Engineer: An aspartate sits in a short loop between a helix and a strand at this site on dephospho-CoA kinase from Vibrio vulnificus. The target sequence is: MALVIGLTGGIASGKTTVANLFQQHFAIDIVDADIVARQVVAPGSAGLAAIVDHFGADILTREGELDRGQLRQRIFAHAEEKQWLNALLHPMIRRKMIEDLAQVSSPYALLVVPLLVENQLQTLCDRVLVVDVEEKTQLQRTMDRDGVDEQQVRAILKAQASRHERLALADDVIKNESKDQDLLQQITDLHQKYLAMSKQNR

The starting nanobody is: EVQLVESGGGLVQAGGSLRLSCAASGFTFSFYKMGWYRQAPGKQRVVVASIFENGVTVYPDSVKGRFTISRDNAKNTVYLQMNSLKPEDTAVYYCAKKMMIERGENHWGQGTQVTVSS

The predicted pose of the binder on its target:
Amino acid sequence: MALVIGLTGGIASGKTTVANLFQQHFAIDIVDADIVARQVVAPGSAGLAAIVDHFGADILTREGELDRGQLRQRIFAHAEEKQWLNALLHPMIRRKMIEDLAQVSSPYALLVVPLLVENQLQTLCDRVLVVDVEEKTQLQRTMDRDGVDEQQVRAILKAQASRHERLALADDVIKNESKDQDLLQQITDLHQKYLAMSKQNR
Amino acid sequence: EVQLVESGGGLVQAGGSLRLSCAASGFTFSFYKMGWYRQAPGKQRVVVASIFENGVTVYPDSVKGRFTISRDNAKNTVYLQMNSLKPEDTAVYYCAKKMMIERGENHWGQGTQVTVSS
């Protein structure tokens, strides 16, 4: 099993940019937890079949995909339904991530997990890398990206792990307040460290 | 084997300063985040400073502005400069290296006693 680097960060921190630079410049394989989560409930999956069996076919769109908006409404204020859904999906998502990580061919792999701290997925990782920005940067980037006001963004930040909580869990940190030039140098330095660590763990 | 040896503790009057040192060996020091923790009698160990290999530092509010963590990768040493000491800072102070295992447990030194008298 390759060395696993959990890559995470708060909203608008630039985690996708960091992941892409690792892949683009150093050919590092990526397992993206959001993609895995969608795959386990895609059409034809056992996850979708179980959801349909439990909630009925009305949970589907016309195209046969999971209607996530309707699912959210069905589990809203119904703790037992939310618990059932989580108990179904969490083991499937975890198993699929482990399977995908076992198939990587790069010297180490990135596991990209936006809510790593919140879902306590650090147990899948050998190291946790946090892409860090100050709160004011998160606010401005999110407002610009999504066209939402500051109050809405602050509500999102309040629902996520704090910057302090992420940094406490982190083994390594990338600062992403400045231009891409600084970002690539930080990634290059981390790549050399992770490459050396991957050889020591063999 | 990983070894962390703290020094620099002692008795100091409130308002005074101390500088703790931690000598590290048995691992590639420059690869790891290092930290200082403290434990008062009957309390849990709590973090008071962390420093990443690239120099980024993190402090809880209780010590921010008074404590400064630093590292010297050439000497495999971590320091904690403690200023404006208060009786509440009295504790055993431990240097820590984060383990890579799934529970996130730390490797600890033996600790150094800091006692702040009024």

Analyst: All structures and outcomes here are computed, and confirming them would take experiments. Numbering is sequential along each chain, so residues up to 118 in this discussion are the binder's, and higher ones are the target's.

Engineer: Could Phe31→Ile with Val56→Phe give the binder a tighter hold?

Analyst: No, a far looser predicted hold. In the starting design, Phe31 in CDR1 lies against the target helix at Lys193, Ala196 and Met197, while Val56 in CDR2 rests on Val173 and Lys175. The variant cannot be placed reliably, so neither swap can be singled out.

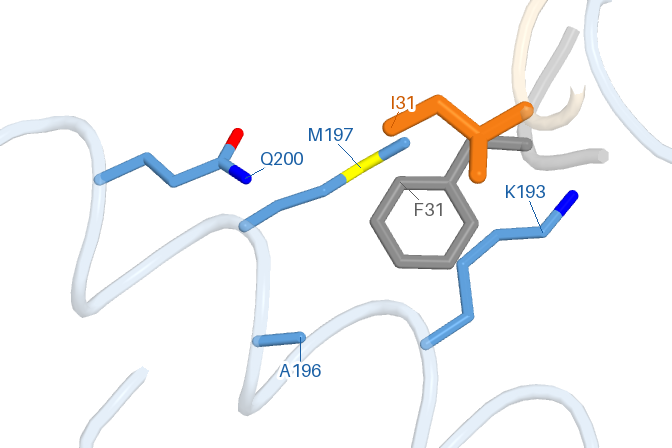
Phe31→Ile beside target Lys193, Ala196 and Met197, with the old side chain gray, the new one orange and the target's residues blue. Only one of the repeated predictions is pictured each time, with dashes for its possible hydrogen bonds; the discussion ignores those that don't recur across predictions.

Engineer: Tell me whether Met100→Leu leaves binding better or worse.

Analyst: Neither; predicted binding is about equal. This CDR3 side chain trades target Asp126 and Arg127 for Val128, apparently an even exchange. The start remains the working design.

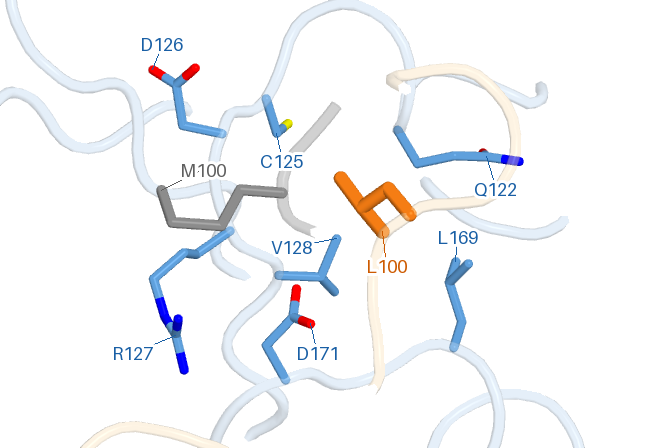
Met100→Leu near target Asp126, Arg127 and Val128, with the old binder overlaid on the new pose.

Engineer: Does Ile101→Gly with Glu102→Gly outperform the working design?

Analyst: Yes, by a large predicted margin. Ile101 has no stable partner and Glu102 leans on target Thr123. After the swaps, Gly101's backbone hydrogen-bonds to Asp171, and Gly102's to the backbones of Gln122 and Cys125. Glycine's flexibility probably lets the loop settle closer. Binder Met100 also gains contacts with Leu169 and Asp171, though Lys98 loses its bonds to both. Both glycines carry forward.

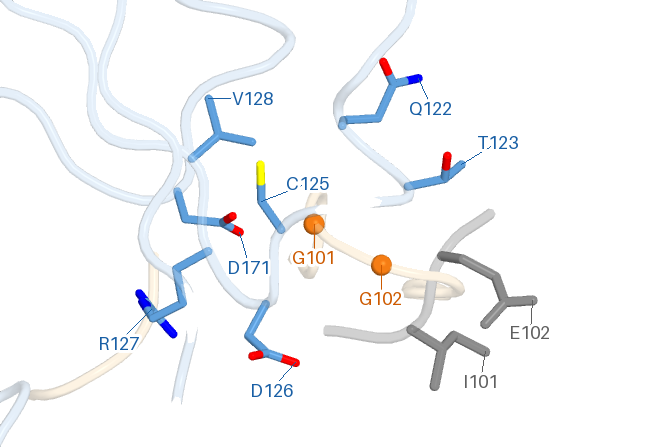
Ile101→Gly and Glu102→Gly near target Gln122, Cys125 and Asp171, with the old binder overlaid.

Engineer: Could Met100→Tyr with Gly101→Arg tighten the hold?

Analyst: No, the modelled hold is much looser. Tyr100 leaves the patch around target Asp171 for Arg127 and Met197, and Arg101 rests on Gln122. The backbone hydrogen bonds from binder positions 100 to 102 disappear, suggesting that the added bulk displaces the loop.

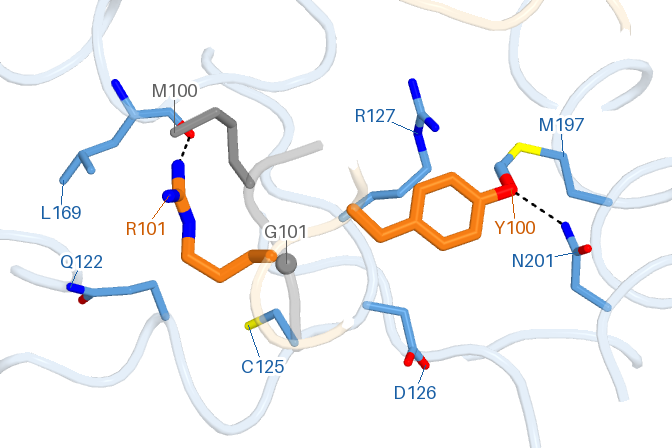
Met100→Tyr and Gly101→Arg near target Gln122, Arg127 and Met197, with the old binder overlaid.

Engineer: Is binding better or worse with Met99→Asp?

Analyst: Better, as predicted. Either residue only grazes target Asp171, so the benefit looks indirect. Binder Lys98 recovers its salt bridge to Asp171 and Gly101 gains a backbone bond with Asp126, while Met100 releases Leu169 and Asp171. Asp99 joins the working design.

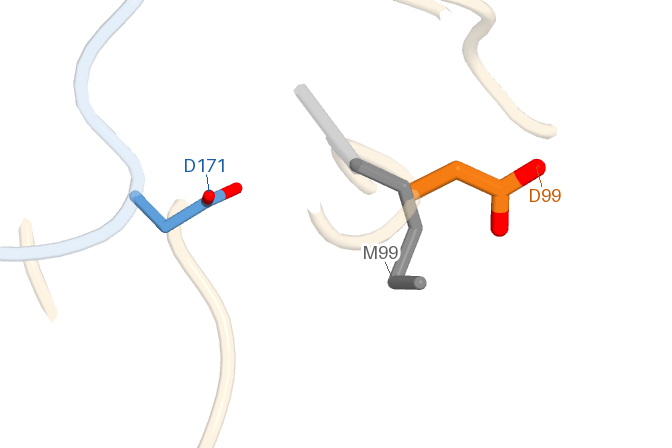
Met99→Asp beside target Asp171.

Engineer: Does Phe52→Tyr with Asp99→Phe outperform that design?

Analyst: No, it is predicted to underperform badly. Phe52 in CDR2 covers target Leu167 and the stretch from Ala170 to Val173, whereas Asp99 hardly reaches the target. A hydroxyl might fit that patch poorly, but there is no trustworthy pose to show it.

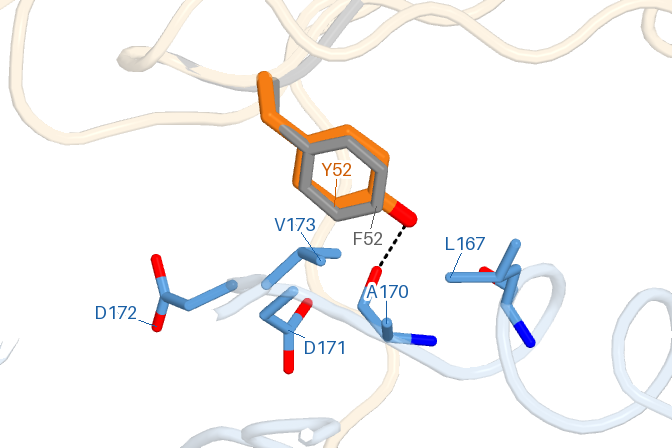
Phe52→Tyr among target Leu167, Asp171 and Val173.

Engineer: Could Phe52→Tyr grip more tightly alongside Lys33→Ile?

Analyst: No, the expected grip is far looser. Binder Lys33 hydrogen-bonds to the backbones of Leu167, Ala168 and Ala170, where a target helix ends and exposed carbonyls suit a positive amine. Isoleucine's side chain cannot make those bonds. Still, the variant's placement is uncertain, and either swap could be responsible.

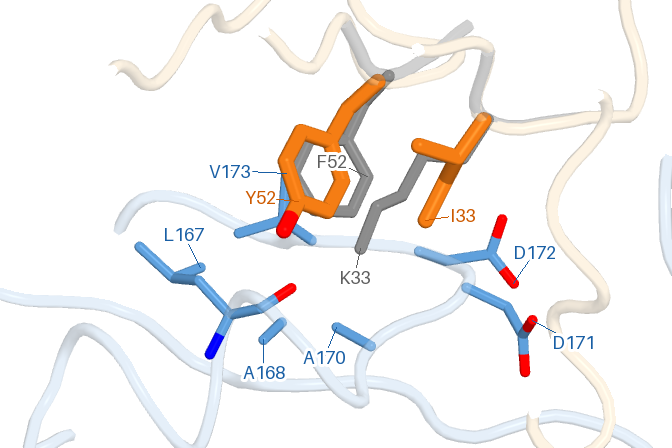
Phe52→Tyr and Lys33→Ile near target Leu167, Ala168 and Ala170, with the variant overlaid on the earlier pose.

Engineer: Tell me whether Val56→Ile with Met100→Leu binds better or worse.

Analyst: Worse, by the prediction. Ile56 keeps valine's partners, while Leu100 keeps target Arg127 but exchanges Asp126 and Met197 for Asp171. Binder Phe31 loses its backbone bond to Lys193, and Phe52 slips off Leu167, so the cost may be spread across the interface.

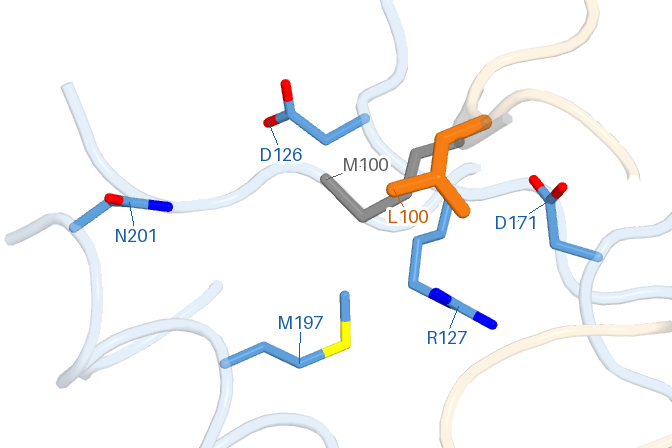
Met100→Leu near target Asp126, Arg127, Asp171 and Met197.

Engineer: Does Phe52→Leu with Met100→Leu beat the working design?

Analyst: No, its computed binding falls far short. No dependable pose emerges. Met100→Leu alone is neutral in the starting loop, so losing Phe52's broad ring is the likelier cause, though this step does not isolate it.

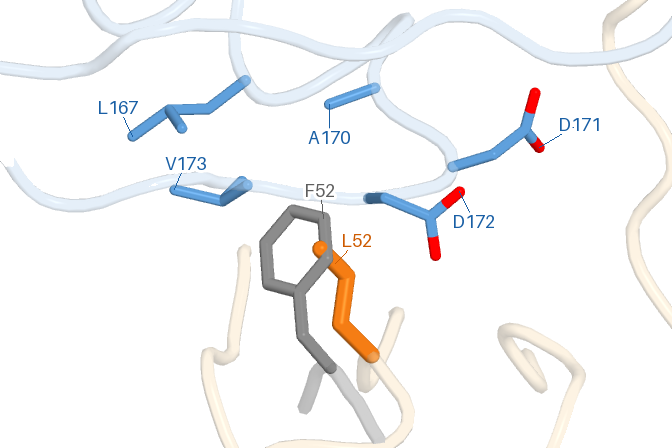
Phe52→Leu among target Leu167, Ala170 and Val173.

Engineer: Could Val56→Thr with Asp99→Pro strengthen the hold?

Analyst: No, the predicted hold is far weaker. Thr56 loses target Val173 and only brushes Lys175. Pro99, like aspartate, scarcely meets Asp171, but binder Lys98 loses its salt bridge and Phe31 its bond to Lys193. Proline may constrain the backbone next to Lys98 unfavorably.

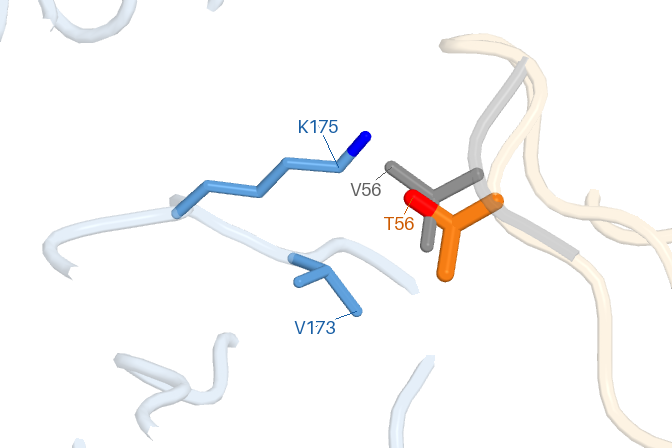
Val56→Thr beside target Val173 and Lys175.

Engineer: Do Val56→Ile and Gly102→Ala leave binding better or worse?

Analyst: Worse, in the model. Ile56 again keeps valine's contacts, while Ala102 touches target Gln122 without glycine's backbone bond. That loss is a plausible cause, but both steps containing Ile56 fare worse, so it may contribute.

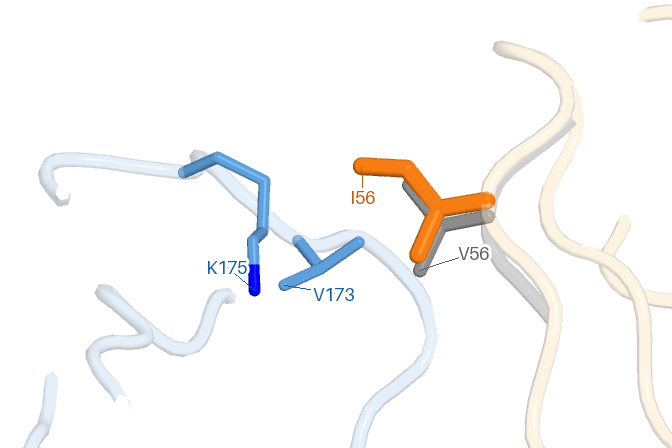
Val56→Ile beside target Val173 and Lys175.

Engineer: Does Asp99→Ala with Met100→Pro outperform the working design?

Analyst: Yes, it is predicted to bind better. Position 99 still just skims target Asp171. Pro100 gives up methionine's packing for light contact with Asp126, Arg127 and Asp171, and binder Arg103 now rests on Thr123. The contacts alone hardly explain the gain; proline here may steady the loop's bound shape. Both swaps carry forward.

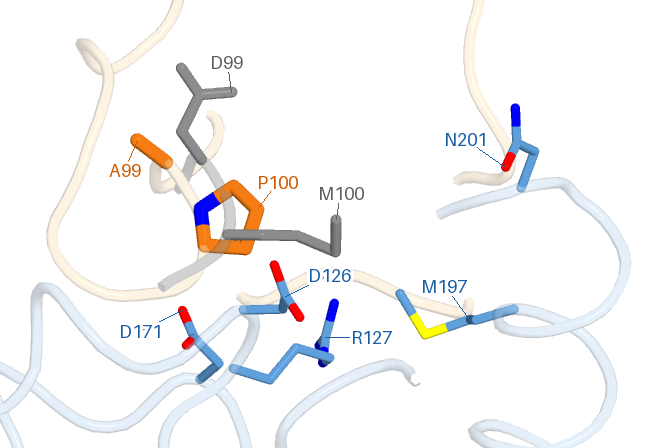
Asp99→Ala and Met100→Pro near target Asp126, Arg127 and Asp171.

Engineer: Could Val56→Thr alone give a tighter hold?

Analyst: No, the modelled hold stays similar, and valine stays. Threonine, similarly branched, keeps target Val173 but loses Lys175. This points toward Pro99 as the trouble in the earlier pairing, although CDR3 now differs.

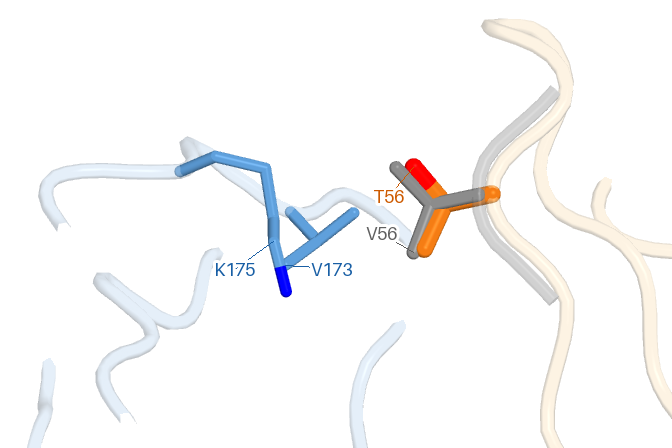
Val56→Thr next to target Val173 and Lys175.

Engineer: Is Tyr32→Phe with Glu53→Ser better or worse?

Analyst: Neither; computed binding looks about equal, so neither is kept. Both rings at binder position 32 make only glancing contact. Glu53 forms a salt bridge with target Lys193 but sits near the negative Asp172. Ser53 hydrogen-bonds to Lys193 instead, so lost attraction and relieved repulsion may cancel.

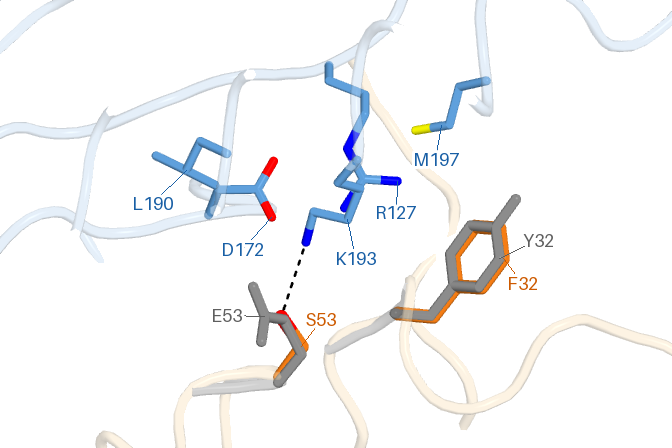
Tyr32→Phe and Glu53→Ser near target Arg127, Asp172 and Lys193.

Engineer: Does Phe52→Leu with Asn54→Gly outperform the working design?

Analyst: No, it underperforms by a wide predicted margin. Leu52 misses target Leu167, and Gly54 lacks asparagine's hydrogen bond to the Val173 backbone. Binder Lys33 and Lys98 lose bonds to Leu167 and Leu169, respectively. Val58 and Tyr59 pick up target His164, suggesting a shifted binder whose new contacts do not compensate.

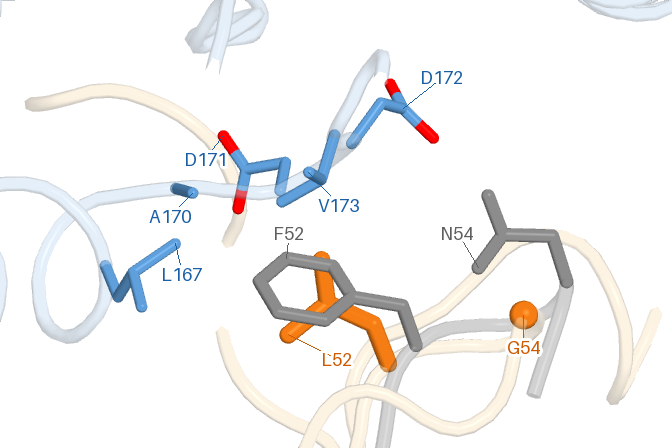
Phe52→Leu and Asn54→Gly near target Leu167, Asp172 and Val173.

Engineer: Could Lys98→Trp tighten the hold?

Analyst: No, a looser hold is expected. Lys98 bonds to the backbone of target Leu169 and pairs with Asp171, whereas uncharged tryptophan finds no lasting partner. Binder Gly102 and Arg103 also lose contacts with Gln122 and Thr123, so the lysine may anchor the whole loop.

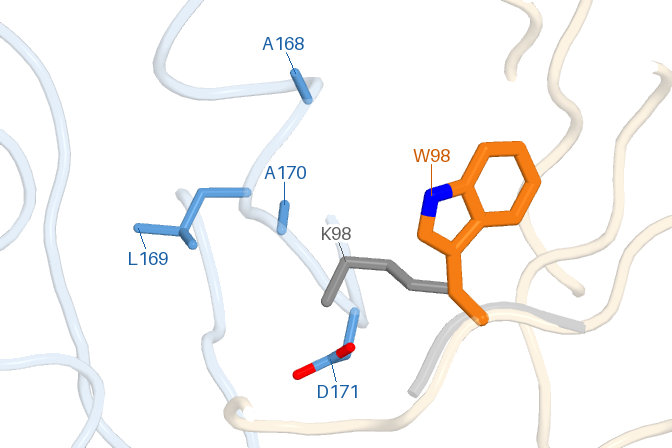
Lys98→Trp near target Leu169, Ala170 and Asp171.

Engineer: Which design ranks best overall?

Analyst: The one carrying Ala99, Pro100, Gly101 and Gly102, predicted to bind far better than the start, with a confidently modelled interface: EVQLVESGGGLVQAGGSLRLSCAASGFTFSFYKMGWYRQAPGKQRVVVASIFENGVTVYPDSVKGRFTISRDNAKNTVYLQMNSLKPEDTAVYYCAKKAPGGRGENHWGQGTQVTVSS

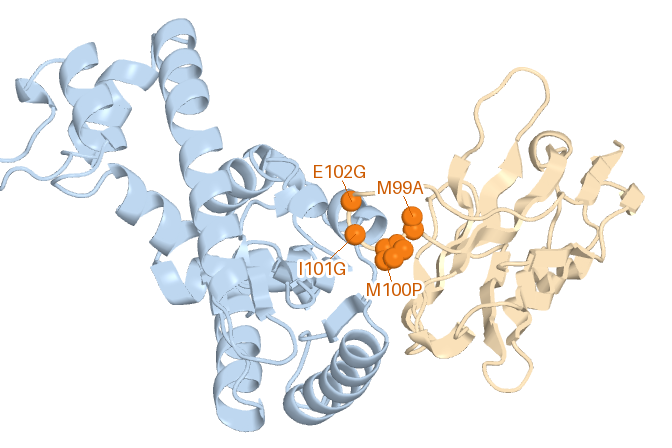
The whole final complex, with the target pale blue, the binder pale orange and side chains that differ from the start as orange spheres.

Engineer: What does this target want from a binder?

Analyst: The predictions favor surrounding the target's Asp171 loop with Lys98 for its charge, Lys33 for the neighboring backbone and Phe52 as a flat cover. Binder Asn54 bonds to the adjoining strand and Phe31 lies on the helix bearing Met197. Of these, only Lys98 is tested alone. In CDR3, they favor Ala99 and Pro100 followed by glycines whose backbone can reach target Gln122, Asp126 and Asp171. Position 56 accepts valine or threonine, and positions 32 and 53 show some tolerance. They disfavor combinations that replace Phe52, strip either lysine, put proline at 99 or add side chains at 101 and 102.